# Shaping a minibinder for a Sigma-70-like protein

The target, a Sigma-70-like protein or one domain of it: MKNKTMDQLKNLVAFNAAISDADEDIQIIQKEMASYGYDDKYVDALNDLKQKVICYRYQKVKICLELYDKIENMEDEQEKRLMKYRYIRGYTWDVIADKMGYSVRQIFNIHNKSLSSVNHFKI

The starting binder, 81 residues long: SPRRSRRARVLAERLESSDDPSARADAIATVREWVEEGDLDGLFELLRRVKDREHLPMLALAAARAGGDDADSLFDAFRRQ

Here is the predicted structure of the unmutated complex.
């Protein structure tokens, strides 16, 4: 049986990746315009990308809001902090390890426990 | 933070009171501030307190736009040459 929470977490990862990719494309186009001057096709491409980013961020905010109470209700403080860092703030694993003062291996162990804790199967 | 929790509660209460037009503008500005600072706890404490469905889409859109929607600045940069 598929868990809705796990699908939402997977969707957040996908939206974060899509946002990152679009932000990189925006930076490339902005650099091109700064170097070579104004062109309507660059402005159109930027507006399209910015609208996509806004749409992805809006969907991300809605999913995060649905998960926020589940995360806040977690009993283990370290698992809760990791889930907020990973899924709400969208940090990479290396950044999370640095912020929490753990090795990356320790972070993966905490993450596995946190997925069990937030997943209703564990009750 | 207790200060952010109080700000979220006060803003949500102001939004729920009728006929306070400054409440919407203040909430949007605060959402922008929190997103730009990376304080998503403040953002979600506000969003989960908003009971009116109309306010929730408005604030979620404000959060989505806060991360770099600046078409006017883009045009200004090009006009300076």
């Amino acid at each position: 049986m598929k868990n809705k929470t796990m699908d939402q977490l997977k969707n957040l990862v996908a939206f974060n990746a899509a946002i990152s990719d679009a932000d990189e494309d925006i930076q490339i186009i902005q650099k091109e315009m700064a170097s070579y001057g104004y062109d309507d096709k660059y402005v159109d491409a930027l507006n399209d990308l910015k609208q996509k980013v806004i749409c992805y961020r809006y969907q991300k905010v809605k999913i995060c809001l649905e998960l926020y109470d589940k995360i806040e209700n977690m009993e283990d403080e370290q698992e809760k902090r990791l889930m907020k860092y990973r899924y709400i703030r969208g940090y990479t694993w290396d950044v999370i390890a640095d912020k929490m003062g753990y090795s990356v291996r320790q972070i993966f162990n905490i993450h596995n426990k946190s997925l069990s804790s937030v997943n209703h199967f564990k009750i | 933070s207790p200060r952010r929790s109080r700000r979220a509660r006060v803003l949500a209460e102001r939004l729920e009171s009728s006929d306070d037009p400054s409440a919407r503008a203040d909430a949007i500005a605060t959402v922008r501030e929190w997103v730009e600072e990376g304080d998503l706890d403040g953002l979600f404490e506000l969003l989960r307190r908003v009971k009116d469905r109309e306010h929730l889409p408005m604030l979620a859109l404000a959060a989505a736009r806060a991360g770099g929607d600046d078409a006017d600045s883009l045009f200004d940069a090009f006009r300076r040459q």

The site is helical. It offers a nonpolar stretch, including target Ile54, Tyr58, Val61, Leu65, Tyr68 and Ile88, bordered by charged residues such as target Arg57, Asp69, Lys84 and Arg89. The binder meets it mainly with helices 3 and 4. All structures and binding effects here come from computation, with nothing measured.

## Helix 3 and the loops

Problem: Binder Arg48 lies against target Tyr68 and pairs with Asp69, while binder Leu61 rests on target Tyr58. Do Arg48 to Tyr and Leu61 to Phe together weaken the interaction?

Solution: Yes, the predicted interaction weakens greatly, and no reliable binding arrangement emerges. Tyrosine cannot replace the salt bridge, and phenylalanine may crowd its site, but either could be responsible.

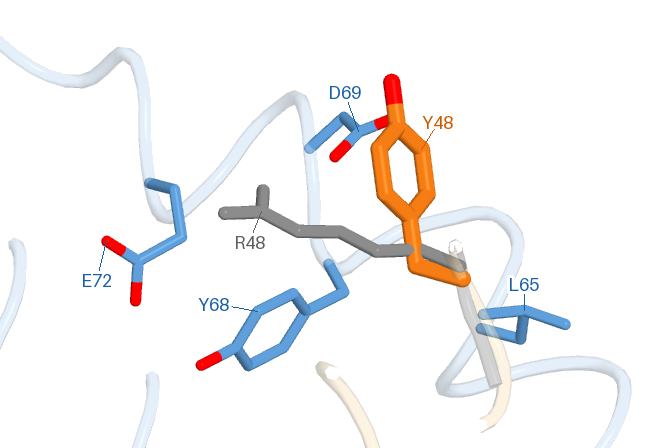
Arg48 to Tyr overlaid on the earlier pose near target Leu65, Tyr68, Asp69 and Glu72, with the old side chain gray, the new one orange and target residues blue. The close-ups each come from a single predicted structure, whose polar contacts are dashed; the description keeps to bonds found in a majority of the models.

Problem: Binder Asp20, in a loop, and His55, in helix 4, make no lasting target contact. Is the mutant with Asp20 to Ser and His55 to Asn a downgrade from the running best?

Solution: No, it is a predicted upgrade and becomes the running best. Neither new residue holds the target, but the binder shifts and its Glu45 meets target Tyr68. The effect is presumably indirect.

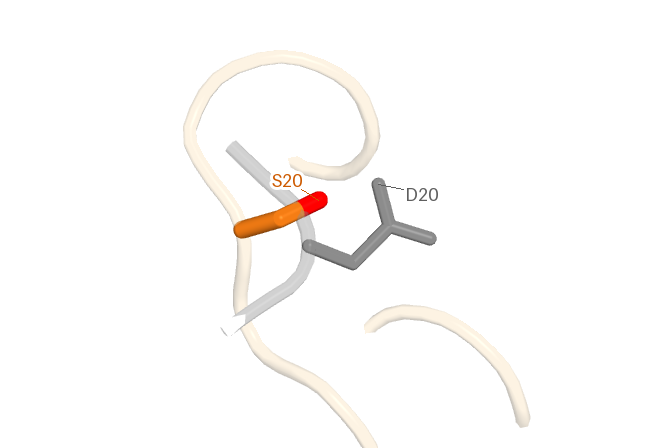
Asp20 to Ser, with the old binder overlaid on the new pose and no target residue near enough to draw.

Problem: Binder Gly68, in the loop after helix 4, has no stable partner on the target. Is Gly68 to Thr a gain-of-affinity substitution?

Solution: Yes, predicted affinity improves, and we keep it. Threonine packs against target Lys50, while binder Phe75 trades target Tyr38 for Leu46. A short, branched side chain probably adds contact and steadies the loop.

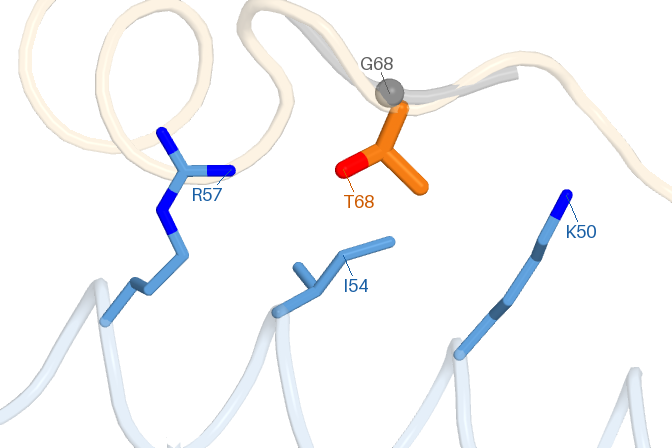
Gly68 to Thr beside target Lys50, Ile54 and Arg57.

Problem: In helix 3, binder Leu40 touches target Ile88, and binder Leu47 touches target Leu65. Do Leu40 to Met and Leu47 to Met enhance affinity over the running best?

Solution: No, computed affinity is comparable, so the leucines stay. Both contacts survive, Met47 also reaches target Val61, and binder Asp72 meets target Lys50. Flexible methionine seems to do much the same nonpolar job.

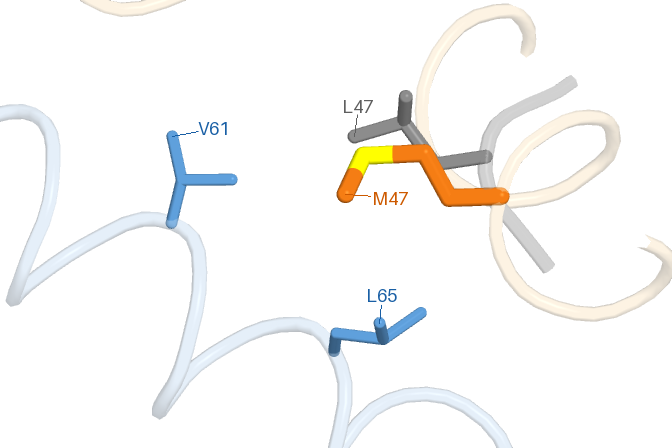
Leu47 to Met beside target Val61 and Leu65.

## Helices 4 and 5

Problem: Binder Ala63 grazes target Arg57 and Val61, and the backbone of binder Ala66 hydrogen-bonds to that arginine. Do Ala63 to Gly and Ala66 to Ser weaken the interaction?

Solution: Yes, the modelled interaction is much weaker, with no dependable pose, and both alanines remain. Glycine may loosen the end of helix 4 and disturb the neighbouring backbone bond, though serine could share the blame.

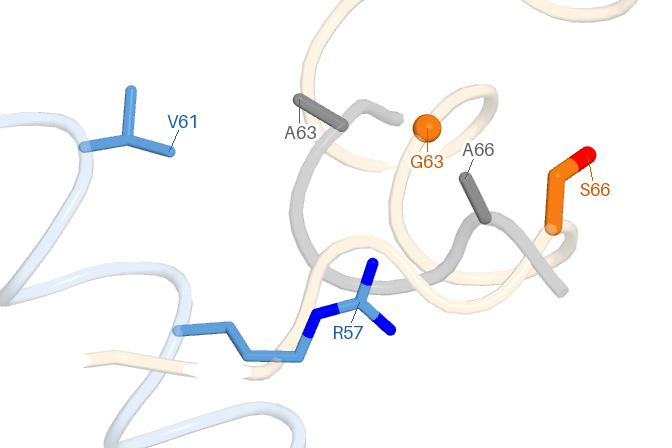
Ala63 to Gly and Ala66 to Ser overlaid on the earlier pose, near target Arg57 and Val61.

Problem: Consider binder Ala63 alone, with its light touch on target Arg57 and Val61. Should Ala63 to Met be considered a downgrade?

Solution: Yes, a large predicted downgrade, with no convincing placement on the target. Alanine may suit this spot because it supports the helix while taking little room.

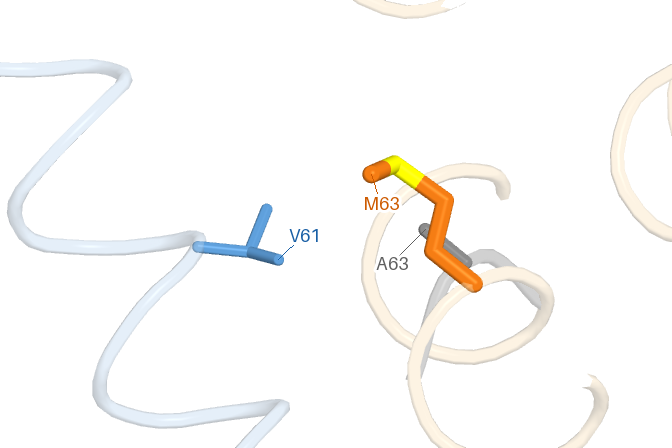
Ala63 to Met beside target Val61.

Problem: Binder Pro57, early in helix 4, only brushes target Tyr58. Is Pro57 to Asp a gain-of-affinity substitution?

Solution: No, predicted affinity is essentially unchanged, and the running best stands. Aspartate hydrogen-bonds to target Tyr58 and forms a salt bridge with Lys62, while binder Phe75 moves from target Leu46 to Tyr38. The new bonds may merely repay the cost of taking a charge away from water.

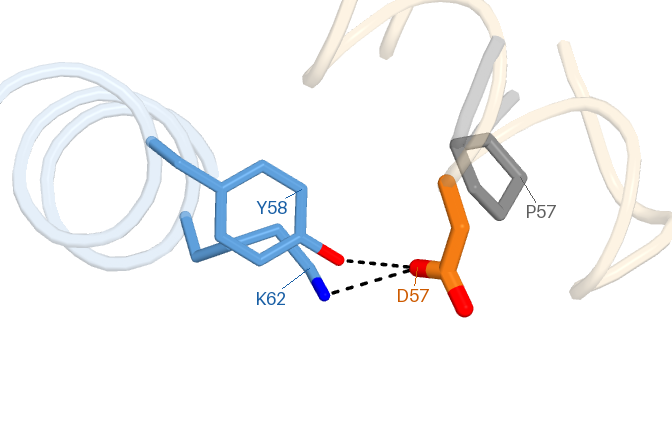
Pro57 to Asp beside target Tyr58 and Lys62.

Problem: Binder Phe75, in helix 5, lies against target Met33, Val43 and Leu46. Does the Phe75 to Leu mutant show enhanced affinity?

Solution: No, it is predicted to be comparable and is not adopted. Leucine keeps target Met33 and Val43 but loses Leu46, which suggests that the ring's extra reach matters little.

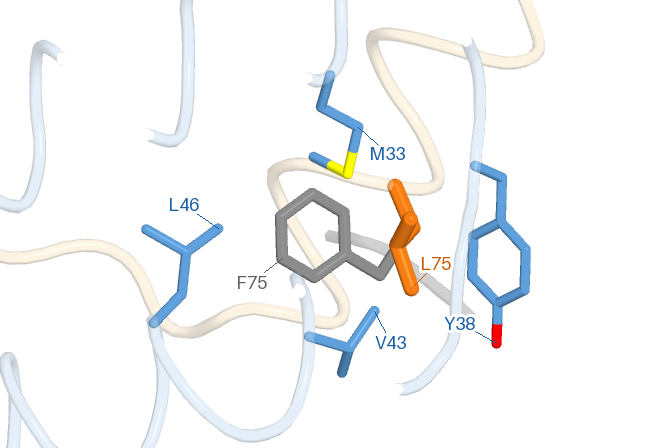
Phe75 to Leu among target Met33, Tyr38, Val43 and Leu46.

## The nonpolar stretch and its borders

Problem: Binder Asp41 hydrogen-bonds to target Tyr68 and pairs with Lys84. Binder Leu56 and Leu61 rest on target Leu65 and Tyr58, respectively. Do Asp41 to Glu, Leu56 to Ile and Leu61 to Val weaken the interaction?

Solution: Yes, the computed interaction weakens sharply, so none is kept. Glu41 gives up both partners for a salt bridge with target Arg89. Ile56 scarcely reaches target Leu65, although Val61 still meets target Tyr58. Length and branching appear to matter even when chemistry is conserved, but we cannot separate the three effects.

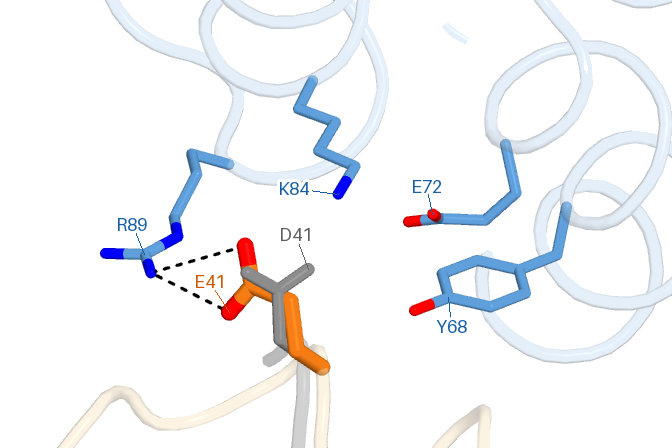
Asp41 to Glu among target Tyr68, Glu72, Lys84 and Arg89.

Problem: Binder Arg65 lies along target Ile54, and binder Asp72 has no persistent contact. Is the mutant with Arg65 to Phe and Asp72 to Asn a downgrade?

Solution: Yes, it is predicted to be far worse and is dropped. Phe65 still touches target Ile54, and Asn72 finds no partner. Binder Ala64, Thr68 and Phe75 lose target Ile54, Lys50 and Val43, respectively. A rigid ring may push these neighbours away, though the lost charges could also matter.

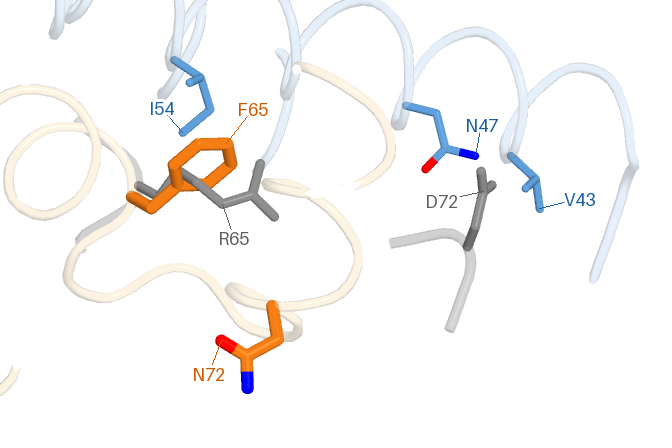
Arg65 to Phe and Asp72 to Asn, with target Val43, Asn47 and Ile54.

Problem: Binder Trp34, in helix 2, and Asp70, in a loop, have no regular target contact, and binder Pro57 skims target Tyr58. Do Trp34 to Leu, Pro57 to Asp and Asp70 to Leu bring a gain in affinity?

Solution: Yes, predicted affinity improves, and all three enter the running best. Asp57 again bonds with target Tyr58 and Lys62, Leu70 packs against target Asn47, and Leu34 stays off the interface. Binder Leu40 gains target Arg89, while binder Glu45 loses target Tyr68 and binder Phe75 loses target Val43 and Leu46. Since Asp57 alone is neutral, the gain probably needs at least one of the new leucines.

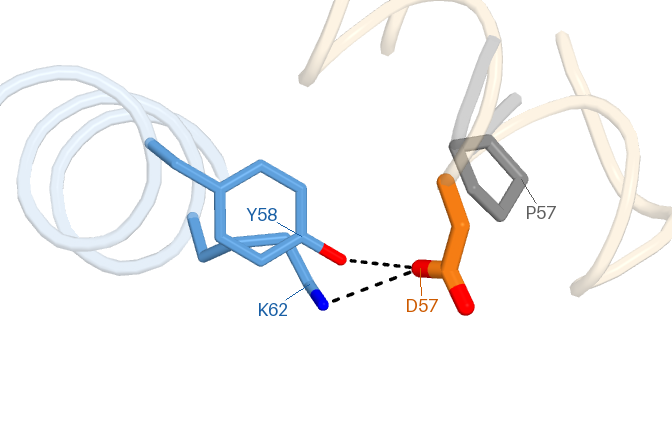
Pro57 to Asp with target Tyr58 and Lys62.

Problem: Binder Leu61 touches target Tyr58, and binder Ala63 grazes target Val61. Binder Ala64 nestles against target Ile54, Arg57 and Tyr58, its backbone bonding to the arginine. Do Leu61 to Tyr, Ala63 to Lys and Ala64 to His enhance affinity?

Solution: No, expected affinity is greatly diminished, no trustworthy complex emerges, and the mutant is set aside. Three larger side chains probably overfill this close-fitting face of helix 4.

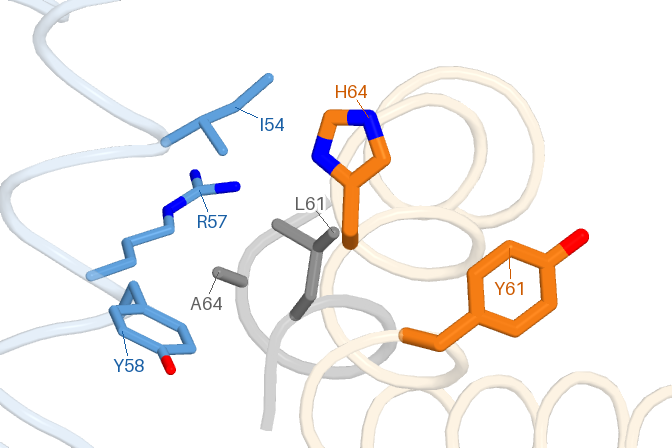
Ala64 to His and Leu61 to Tyr overlaid on the earlier pose, near target Ile54, Arg57 and Tyr58.

Problem: Binder Leu47 contacts target Leu65, and binder Arg65 contacts target Ile54. Do Leu47 to Tyr and Arg65 to Lys weaken the interaction?

Solution: Yes, the prediction is far weaker, with no settled pose, so neither is retained. Binder position 47 accepts methionine, but a stiff ring with a hydroxyl may fit poorly. Lysine could contribute too, despite keeping the charge.

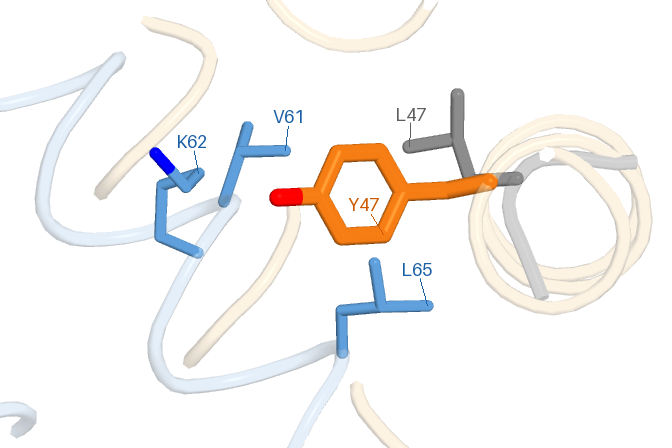
Leu47 to Tyr overlaid on the earlier pose, near target Val61, Lys62 and Leu65.

## Around target Tyr58

Problem: The backbone of binder Gly38 bonds to target Arg89, binder Ala60 touches target Tyr58, and binder Phe78 brushes target Gln51. Is the mutant with Gly38 to Asp, Ala60 to Val and Phe78 to Leu a downgrade?

Solution: No, it is essentially a lateral move in predicted affinity, and the running best stays. Asp38 keeps the backbone bond and adds a salt bridge to target Arg89. Val60 extends its packing to target Val61 and Lys62, while Leu78 loses touch with the target. The contacts do not explain the lack of gain.

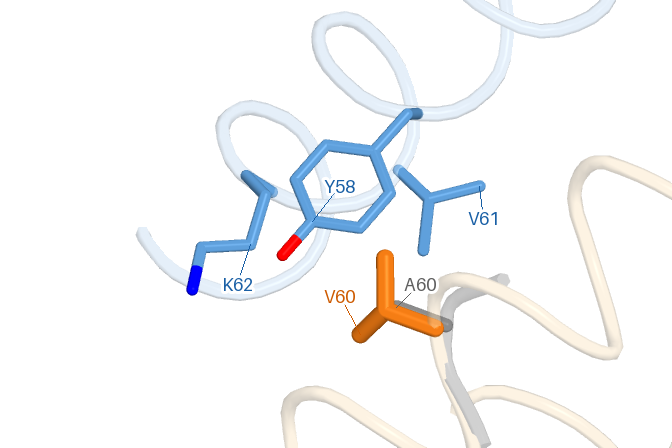
Ala60 to Val among target Tyr58, Val61 and Lys62.

Problem: Binder Phe44 sits among target Val61, Cys64, Leu65, Tyr68 and Ile88, and binder Ala64 against target Ile54, Arg57 and Tyr58. Are Phe44 to Lys and Ala64 to Ser a gain-of-affinity pair?

Solution: No, they greatly reduce predicted affinity, leave no credible pose and are discarded. Putting a charge in a nonpolar pocket is the likelier cause, though serine also adds polarity to a snug contact.

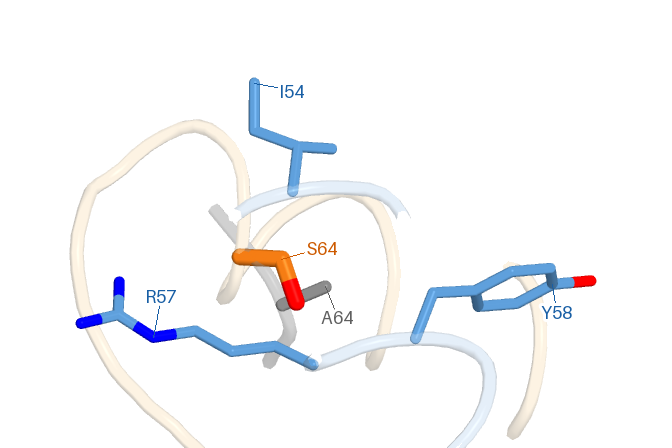
Ala64 to Ser beside target Ile54, Arg57 and Tyr58.

Problem: Binder Asp57 hydrogen-bonds to target Tyr58 and pairs with Lys62. Does the Asp57 to Leu mutant show enhanced affinity over the running best?

Solution: No, computed affinity is much diminished and the pose becomes uncertain, so aspartate stays. Leucine can make neither bond, but proline manages without them in earlier designs. Leucine's bulk may therefore matter, or its poorer fit near the start of a helix, where proline and aspartate are both common.

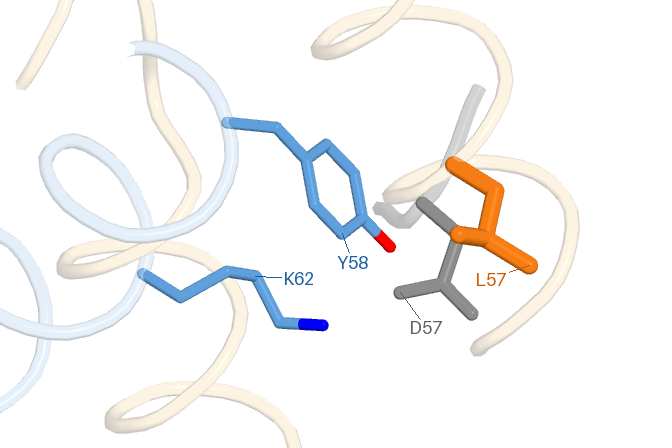
Asp57 to Leu overlaid on the earlier pose, near target Tyr58 and Lys62.

Problem: Binder Ala60 and Ala64 both touch target Tyr58, and Ala64 also engages target Ile54 and Arg57. Do Ala60 to Ser and Ala64 to Arg weaken the interaction?

Solution: Yes, the modelled interaction weakens greatly. The binder takes a different pose in which neither new residue holds the target. A long, positive side chain beside target Arg57 may be both crowded and repelled, although serine's share is unknown.

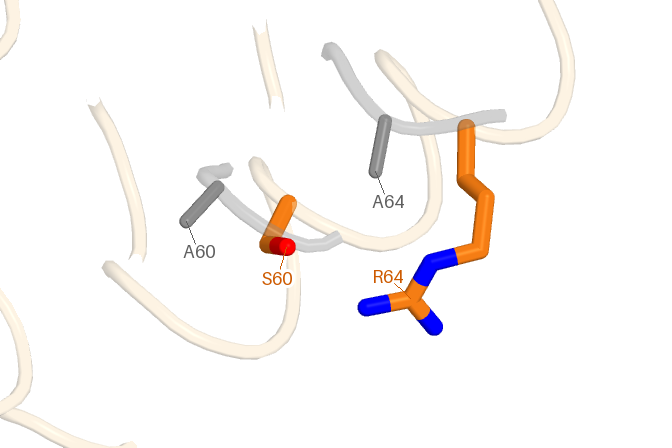
Ala64 to Arg and Ala60 to Ser, with the old binder overlaid on the new pose and no target residue near enough to draw.

## What the target wants

The best design overall carries Asp20 to Ser, Trp34 to Leu, His55 to Asn, Pro57 to Asp, Gly68 to Thr and Asp70 to Leu. It is predicted to bind far better than the start, with a confidently modelled interface.

Its sequence: SPRRSRRARVLAERLESSDSPSARADAIATVRELVEEGDLDGLFELLRRVKDRENLDMLALAAARAGTDLADSLFDAFRRQ

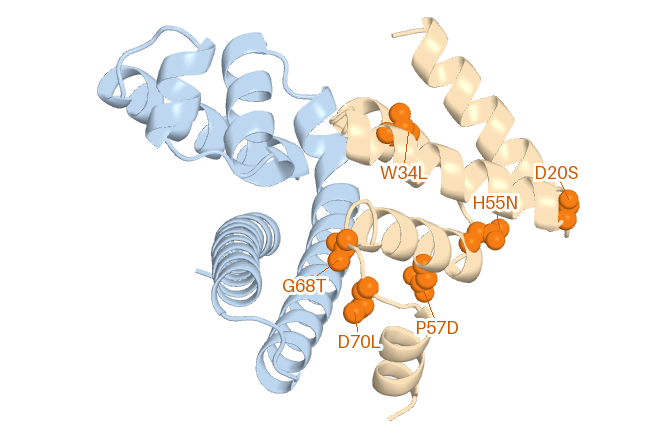
The final complex, with the target pale blue, the binder pale orange and side chains that differ from the start as orange spheres.

The predictions favor a nonpolar centre: binder Phe44 in the pocket between target Val61 and Ile88, flanked by leucine or methionine at binder positions 40 and 47 and by Leu56. Along target Ile54, Arg57 and Tyr58, they favor a close-fitting helix 4, with a small nonpolar residue at 60, leucine at 61, alanine at 63 and 64, and arginine at 65.

At the edges, the favored design pairs binder Asp41 with target Lys84, binder Arg48 with target Asp69, and binder Asp57 with target Lys62. Its loop after helix 4 offers backbone hydrogen bonds to target Arg57 and Lys50, plus packing from binder Thr68 and Leu70. Extra salt bridges do not guarantee a predicted gain.

The predictions argue against methionine at binder position 63 and leucine at 57. On less direct evidence, from combined substitutions, they also discourage charge at 44, rings at 47, 48, 61 or 65, and larger or polar side chains at 64.